# Tuning a minibinder for ATP synthase subunit delta

Our target was ATP synthase subunit delta from a Pyrinomonadaceae bacterium.

Target sequence: MSVETVARRYANALADIAVGSGNPAPVQKELKTWEQMLEVNHDLRQVFHNPSIPQDSKEKVLESLISKASPSATTANFLRVLLKNKRLTELGSINQRFDSVLDERGGVISAKVISARPLTDEEINDLRANLIKITSGKEIKLKFEIDESLIGGAITRVGSTVYDGSVKTQLKLLKEEMIKS

Starting binder: QSYSKSWWERLKRAYEKLKEEYEKIYEARRRERGGDDEDEEELMEELDDEFEEEWIKLLIQNIPQ

A model of the two together, with the target as the first chain:
Amino acid sequence: MSVETVARRYANALADIAVGSGNPAPVQKELKTWEQMLEVNHDLRQVFHNPSIPQDSKEKVLESLISKASPSATTANFLRVLLKNKRLTELGSINQRFDSVLDERGGVISAKVISARPLTDEEINDLRANLIKITSGKEIKLKFEIDESLIGGAITRVGSTVYDGSVKTQLKLLKEEMIKS
Amino acid sequence: QSYSKSWWERLKRAYEKLKEEYEKIYEARRRERGGDDEDEEELMEELDDEFEEEWIKLLIQNIPQ
């Protein structure tokens, strides 16, 4: 079963429970902390990944960690289910999908901004203001990416719609206009 | 932590009941589409996702602390 299918199923199930209980933010924050702990602790990550380690030994390790961290009941049970189904090592991809699912349910629009160089704070503020106008005031989450093949300006992708303000595109439009004349 | 045998038997029965429920949903949705095989594989995949998501929720909500 693909990582994408696993992440979708677990993230949707968790979102249903966490949103249904009224506030998903504590669960979201707790799971990020657990992801980071596994990311920085190679030996611990190998305990959960190694198929030669008996399942009940892995469960005892997880229960010890849960006892020390004292996460919410929802987070604790989610981690237990992940370990039981041998998916705890996929927590990073699951968290990434969970963030996206919560954003979608909360009306947050994600936009990818591709630019040749990092944008200034003024440029970011201008971009956000324009996107808010286009999306009728919805909350905007910006994700920045650098593409040095752009001469300047930025390309912003919102879903399937592309807003191309790059210098490369503007030069192309100018060249086409010159040929017409 | 060790879980009682009766808890595992209840969980197994909940799984079987959910599976039976989704088999009925599959037949109802297939008949609604006229029994056409055109989208039958797509319907199966949609219901597999719904079934697995419901099962995961049951697990999360019913594991003893």

Every structure here was computed, and every effect came from a model's assessment of the predicted interface, not from measurement.

## The binder's acidic patch

Trial 1 made D49->S + E53->T. Binder D49 had formed salt bridges with target R8 and R9, while E53 lay against target R9 and hydrogen-bonded to N12. Checked in silico, the pair looked like a downgrade. No reliable pose emerged, perhaps because two negative charges had vanished beside the arginines. The starting design remained the template, our running best.

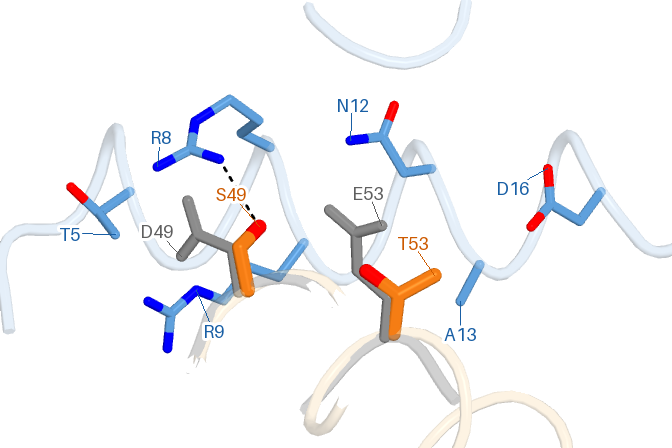
D49->S + E53->T near target R8, R9 and N12, with old side chains gray, new ones orange and target residues blue. Only one of the repeated predictions is pictured each time, with dashes for its possible hydrogen bonds; the text follows the consensus of the predictions, so the two can differ.

Trial 2, E52->R, changed a glutamate resting against target R9. Under this mutation, predicted affinity moved sharply downward. The binder could not be placed with confidence, plausibly because arginine now faced arginine.

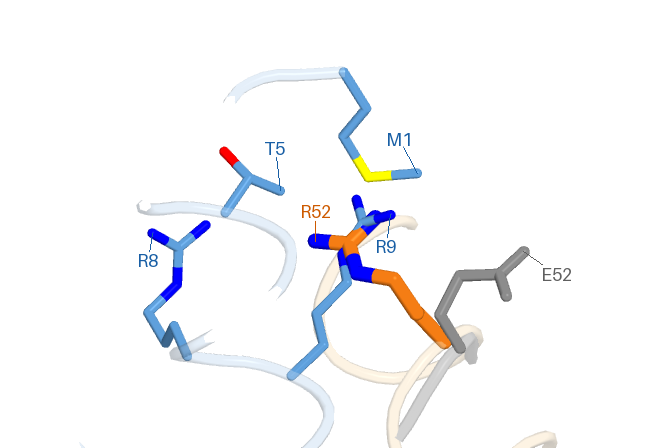
E52->R, overlaid on the template's pose, near target T5, R8 and R9.

Trial 3, E53->Q, took the charge off the residue touching target R9 and N12. Computed affinity turned out essentially unchanged, and the template stayed. Glutamine kept both neighbors but lost the hydrogen bond, suggesting that neither that bond nor this charge was essential.

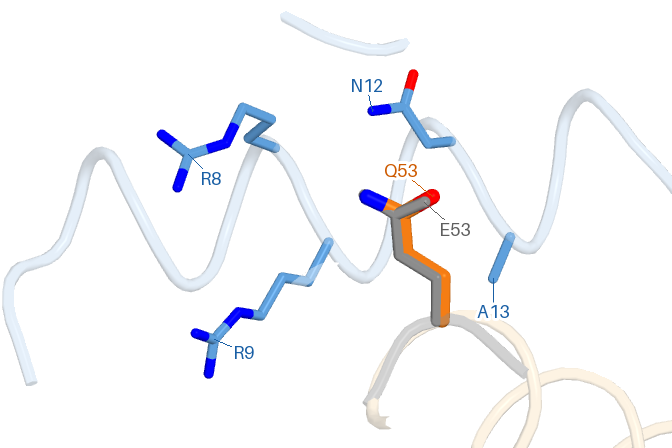
E53->Q beside target R9 and N12.

## Along the second helix and tail

Trial 4, Q61->R, replaced a glutamine lying against target I17. The predicted effect was stronger binding, and this became the template. Arginine touched the same I17, so the contacts did not explain the gain.

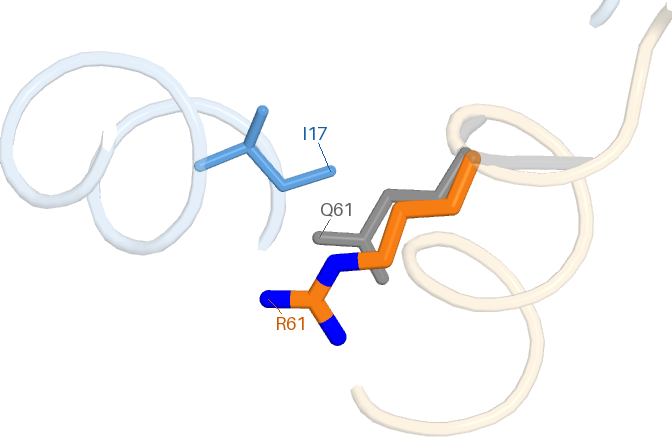
Q61->R beside target I17.

Trial 5 combined K57->I + Q65->F. Binder K57 had covered target A13, D16 and I17, forming a salt bridge with D16; Q65 had touched target A73 and hydrogen-bonded to N77. In silico, this looked like a major downgrade. There was no trustworthy pose to inspect. Losing the salt bridge may have hurt, but we could not separate the two mutations.

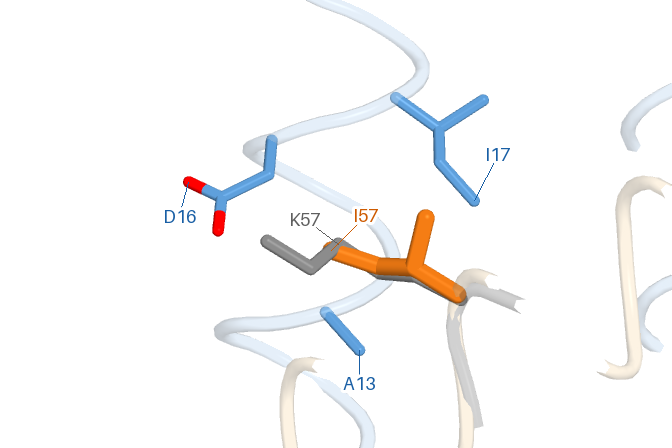
K57->I beside target A13, D16 and I17.

Trial 6 made E53->Q + I63->K. Binder E53 had contacted target R9 and N12, while I63 leaned on target N77 and R80, its backbone hydrogen-bonded to N77. Under this pair, modelled affinity moved downward. Q53 kept its packing, but K63 put positive charge near target R80, and binder Q65 lost its bond to N77. Since E53->Q alone had been neutral, lysine was the likelier culprit.

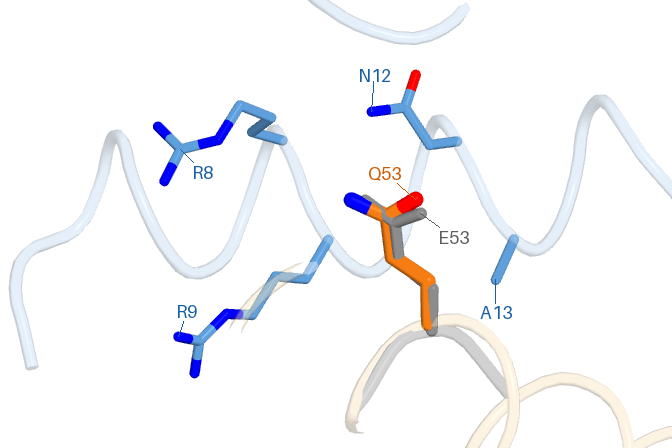
E53->Q near target R8, R9 and N12.

Trial 7 brought I56->F + R61->K. Binder I56 had nestled against target R9, Y10 and A13, and R61 against I17. Predicted affinity following these mutations turned out far lower, with no dependable pose. Perhaps the ring was too bulky for that spot, although the lysine was never tested alone.

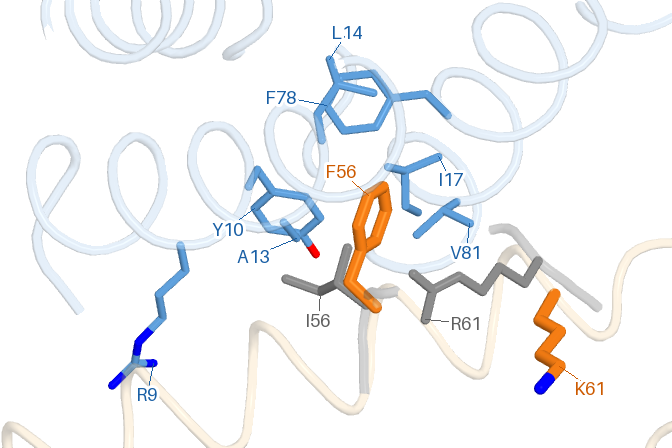
I56->F + R61->K, overlaid on the template's pose, near target R9, Y10, A13 and I17.

Trial 8 made D48->E + E53->F. Binder D48 had only grazed target R9, whereas E53 engaged both R9 and N12. The expected effect was much weaker binding. The model found no convincing arrangement; a large hydrophobic ring may have suited this polar patch poorly, though either mutation could have contributed.

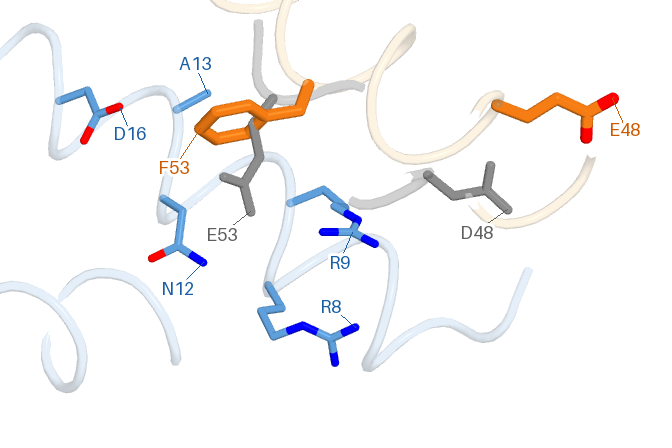
D48->E + E53->F near target R8, R9 and N12.

Trial 9, I60->V, trimmed a residue seated against target I17, F78 and V81, with a backbone hydrogen bond to N77. Checked computationally, it looked like a wash and was not kept. Valine preserved all those contacts, so this hydrophobic patch apparently accepted either side chain.

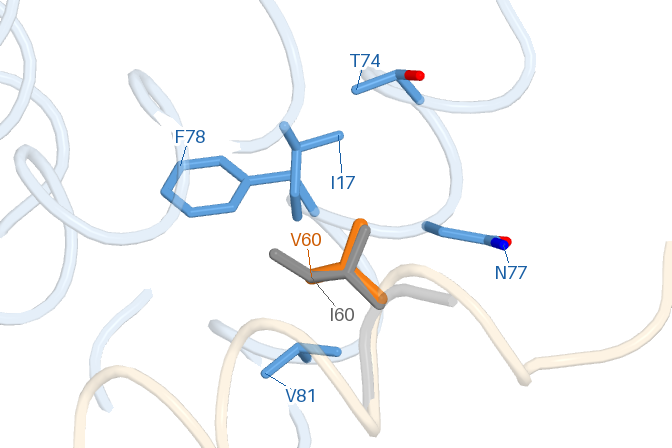
I60->V among target I17, N77, F78 and V81.

## Around target R80 to N85

Trial 10 paired Q1->S + L59->Q. Binder Q1 had brushed target E63 and R80, and L59 had rested on target V81. Under these mutations, predicted affinity moved upward, and both entered the template. S1 made no lasting contact, and binder Q65 lost its hydrogen bond to target N77. Q59, however, held on to V81 and added a hydrogen bond to target N85, a plausible source of the gain.

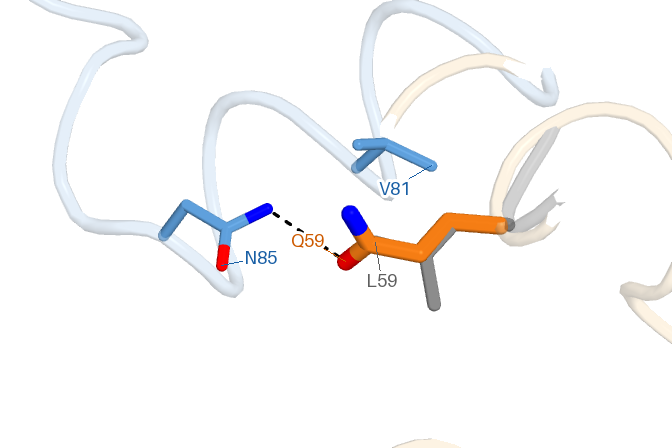
L59->Q beside target V81 and N85.

Trial 11 made S2->I + A28->R + I63->V. Binder S2 and A28 had lacked stable target contacts, while I63 sat against target N77 and R80. Computed affinity turned out higher, and all three were carried forward. V63 kept the same neighbors and R28 found no steady partner. Binder I2 now touched target E63, while S1 hydrogen-bonded to target E59 and Y3 packed against it. Elsewhere, binder R61 left I17, and E54 approached the like-charged target D16. The newly engaged N-terminus may have outweighed those costs.

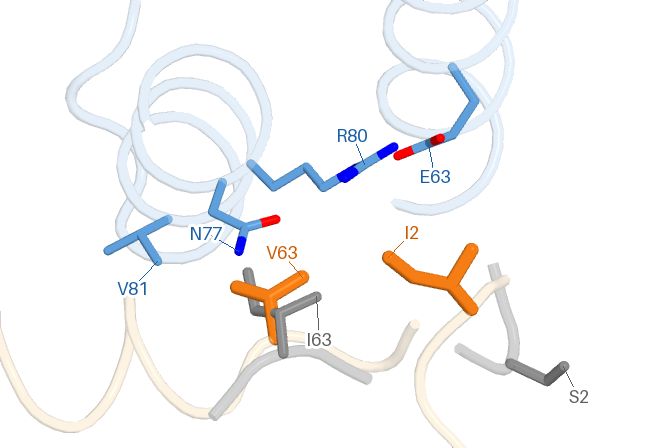
S2->I + I63->V near target E63, N77 and R80.

Trial 12, W8->N, replaced a tryptophan lying against target K84. The expected effect was binding neither stronger nor weaker, so W8 stayed. Asparagine hydrogen-bonded to K84, binder Q59 lost its own bond to that lysine, and the N-terminal contacts reshuffled. Gains and losses seemingly cancelled.

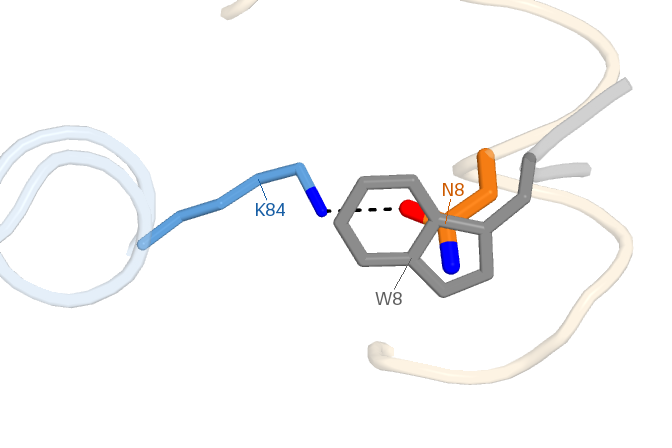
W8->N beside target K84.

## Across both helices and the N-terminal loop

Trial 13 made D48->P + E53->D. Binder D48 had skimmed target R9, and E53 had reached R9 and N12. In silico, the pair looked like a severe downgrade, leaving no credible pose. Proline may have disrupted the helix, and the shorter aspartate may have packed less well.

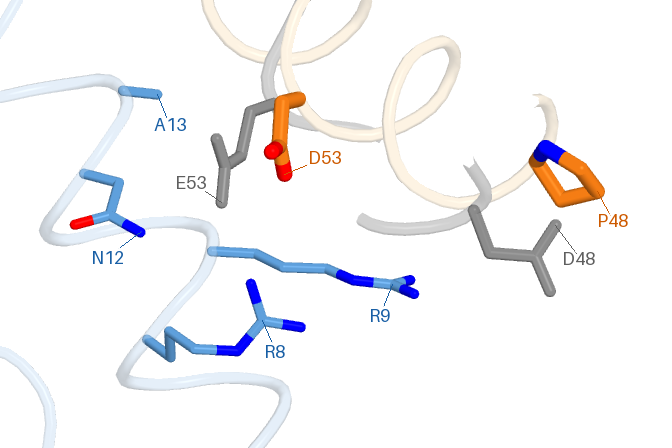
D48->P + E53->D near target R8, R9 and N12.

Trial 14, Y3->F + Y26->F, removed two hydroxyls. Binder Y3 had touched target E59 and K84; Y26 had no regular target partner. Under this change, modelled affinity moved downward. Neither phenylalanine held a target contact, although binder R61 and Q65 regained theirs with I17 and N77. The Y3 hydroxyl perhaps helped seat the loop among charged residues, but an effect of Y26 on the fold remained possible.

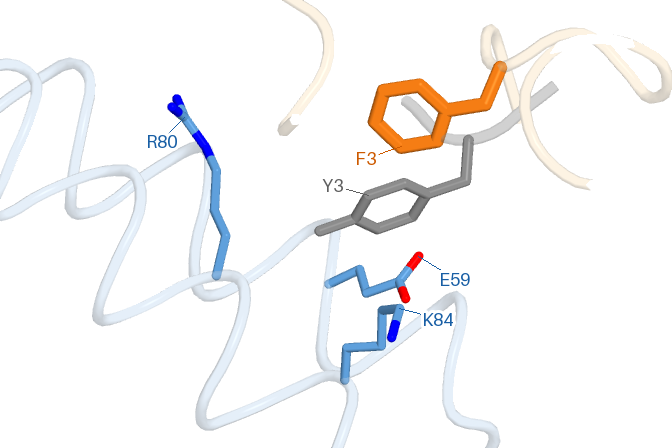
Y3->F near target E59, R80 and K84.

Trial 15 combined Q59->K + I60->F. Binder Q59 had touched target V81 and hydrogen-bonded to K84 and N85, while I60 occupied the target's I17, F78 and V81 patch. Predicted affinity following the pair turned out much lower. With the pose uncertain, we could only suspect repulsion from K84, crowding by the ring, or both.

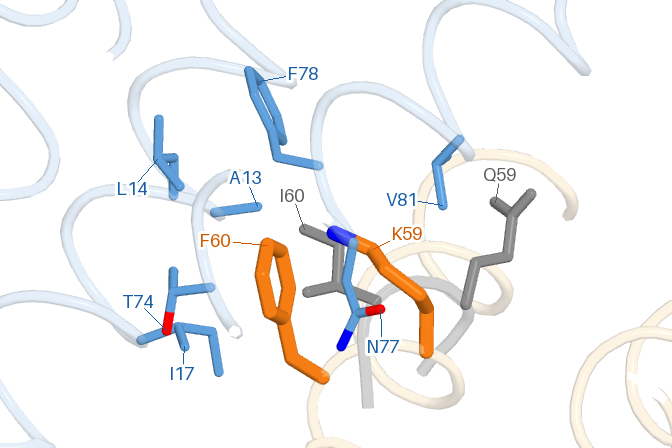
Q59->K + I60->F near target I17, N77, F78 and V81.

Trial 16, K12->R, altered a first-helix residue with no persistent target contact. The predicted effect on binding was about nil, and the template stood. Arginine found no partner either, which probably explained the result, though binder I2 slipped off target E63.

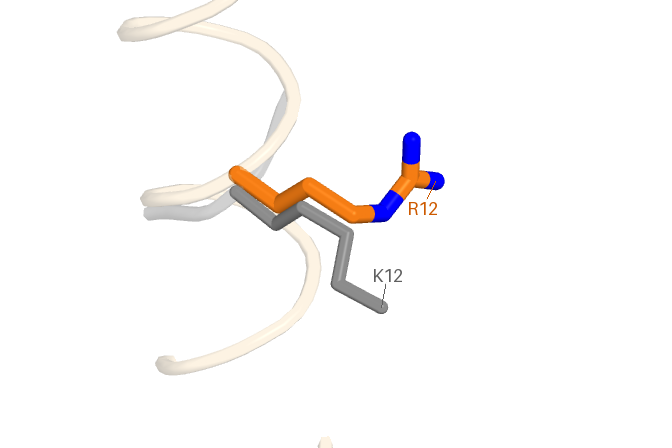
K12->R, with no target residue near enough to draw.

Trial 17 made Y3->H + D49->P. Binder Y3 had lain against target E59 and K84, and D49 had paired with target R8 and R9. Checked in silico, this looked like a large downgrade. H3 and its neighbors S1 and I2 lost their target contacts. P49 still touched R9 but formed no salt bridges, and a new one from binder E52 to R9 apparently could not compensate. Proline may also have strained the helix.

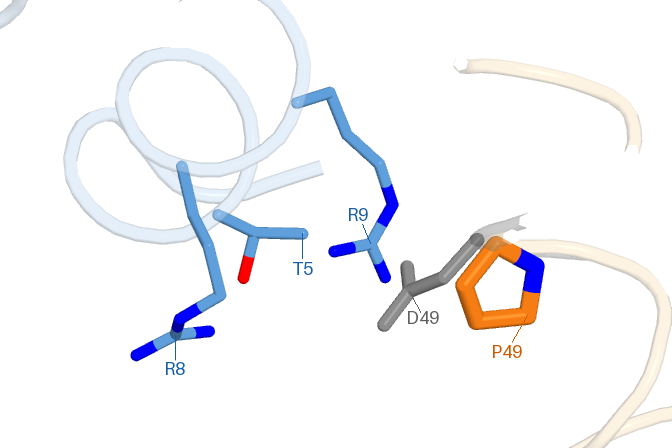
D49->P near target T5, R8 and R9.

Trial 18 joined L11->M + I60->V. Binder L11 had scarcely reached target K84, while I60 contacted I17, F78 and V81 and bonded through its backbone to N77. Under this pair, predicted affinity moved upward, and both were kept. M11 had no stable target contact; V60 retained the old interactions and added packing against N77. Because I60->V alone had been neutral on an earlier template, the gain might have reflected methionine, the combination or the changed surroundings.

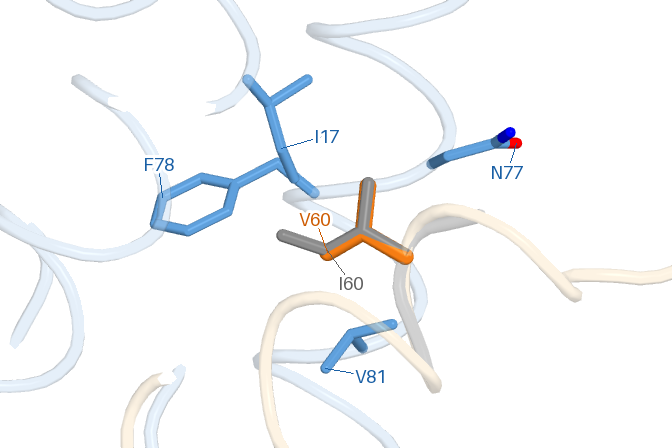
I60->V among target I17, N77, F78 and V81.

## The whole interface

Trial 18 gave us the best design, predicted to bind far better than the start. It carried Q1->S + S2->I + L11->M + A28->R + L59->Q + I60->V + Q61->R + I63->V.

Final binder: SIYSKSWWERMKRAYEKLKEEYEKIYERRRRERGGDDEDEEELMEELDDEFEEEWIKLQVRNVPQ

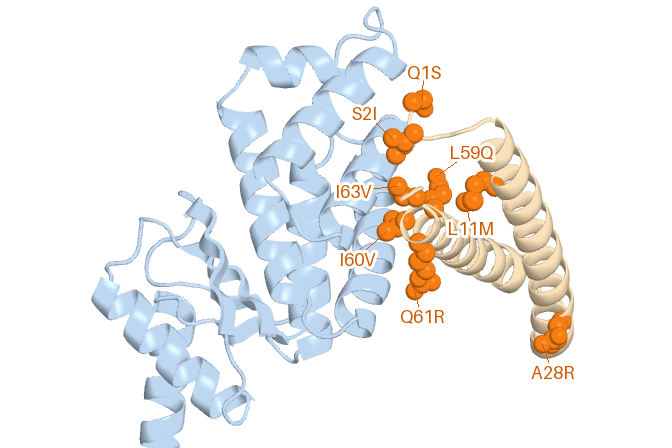
The final complex, with the target pale blue, the binder pale orange and side chains that differ from the start as orange spheres.

So what did this target want? The predictions favored a binder helix with complementary charges: acidic D49 and E52 facing the target's R8 and R9 patch, and basic K57 facing target D16. Position 53 accepted either glutamate or glutamine beside target N12. Branched aliphatic residues supplied the packing, with I56 against target Y10 and A13, isoleucine or valine at 60 against I17, F78 and V81, and either of those at 63 against N77 and R80.

At the edge, the favored designs used binder Q59 to hydrogen-bond to target K84 and N85, S1 and Y3 to engage target E59, and W7 and W8 to cover K84, although asparagine also served at 8.

The predictions disfavored positive charge near the target's basic residues, most clearly at binder 52 and possibly at 59 and 63. They also went against designs with phenylalanine at 3, 53, 56 or 60, or proline at 48 or 49. Apart from position 52, those warnings came from paired mutations, so blame on any one residue remained an inference.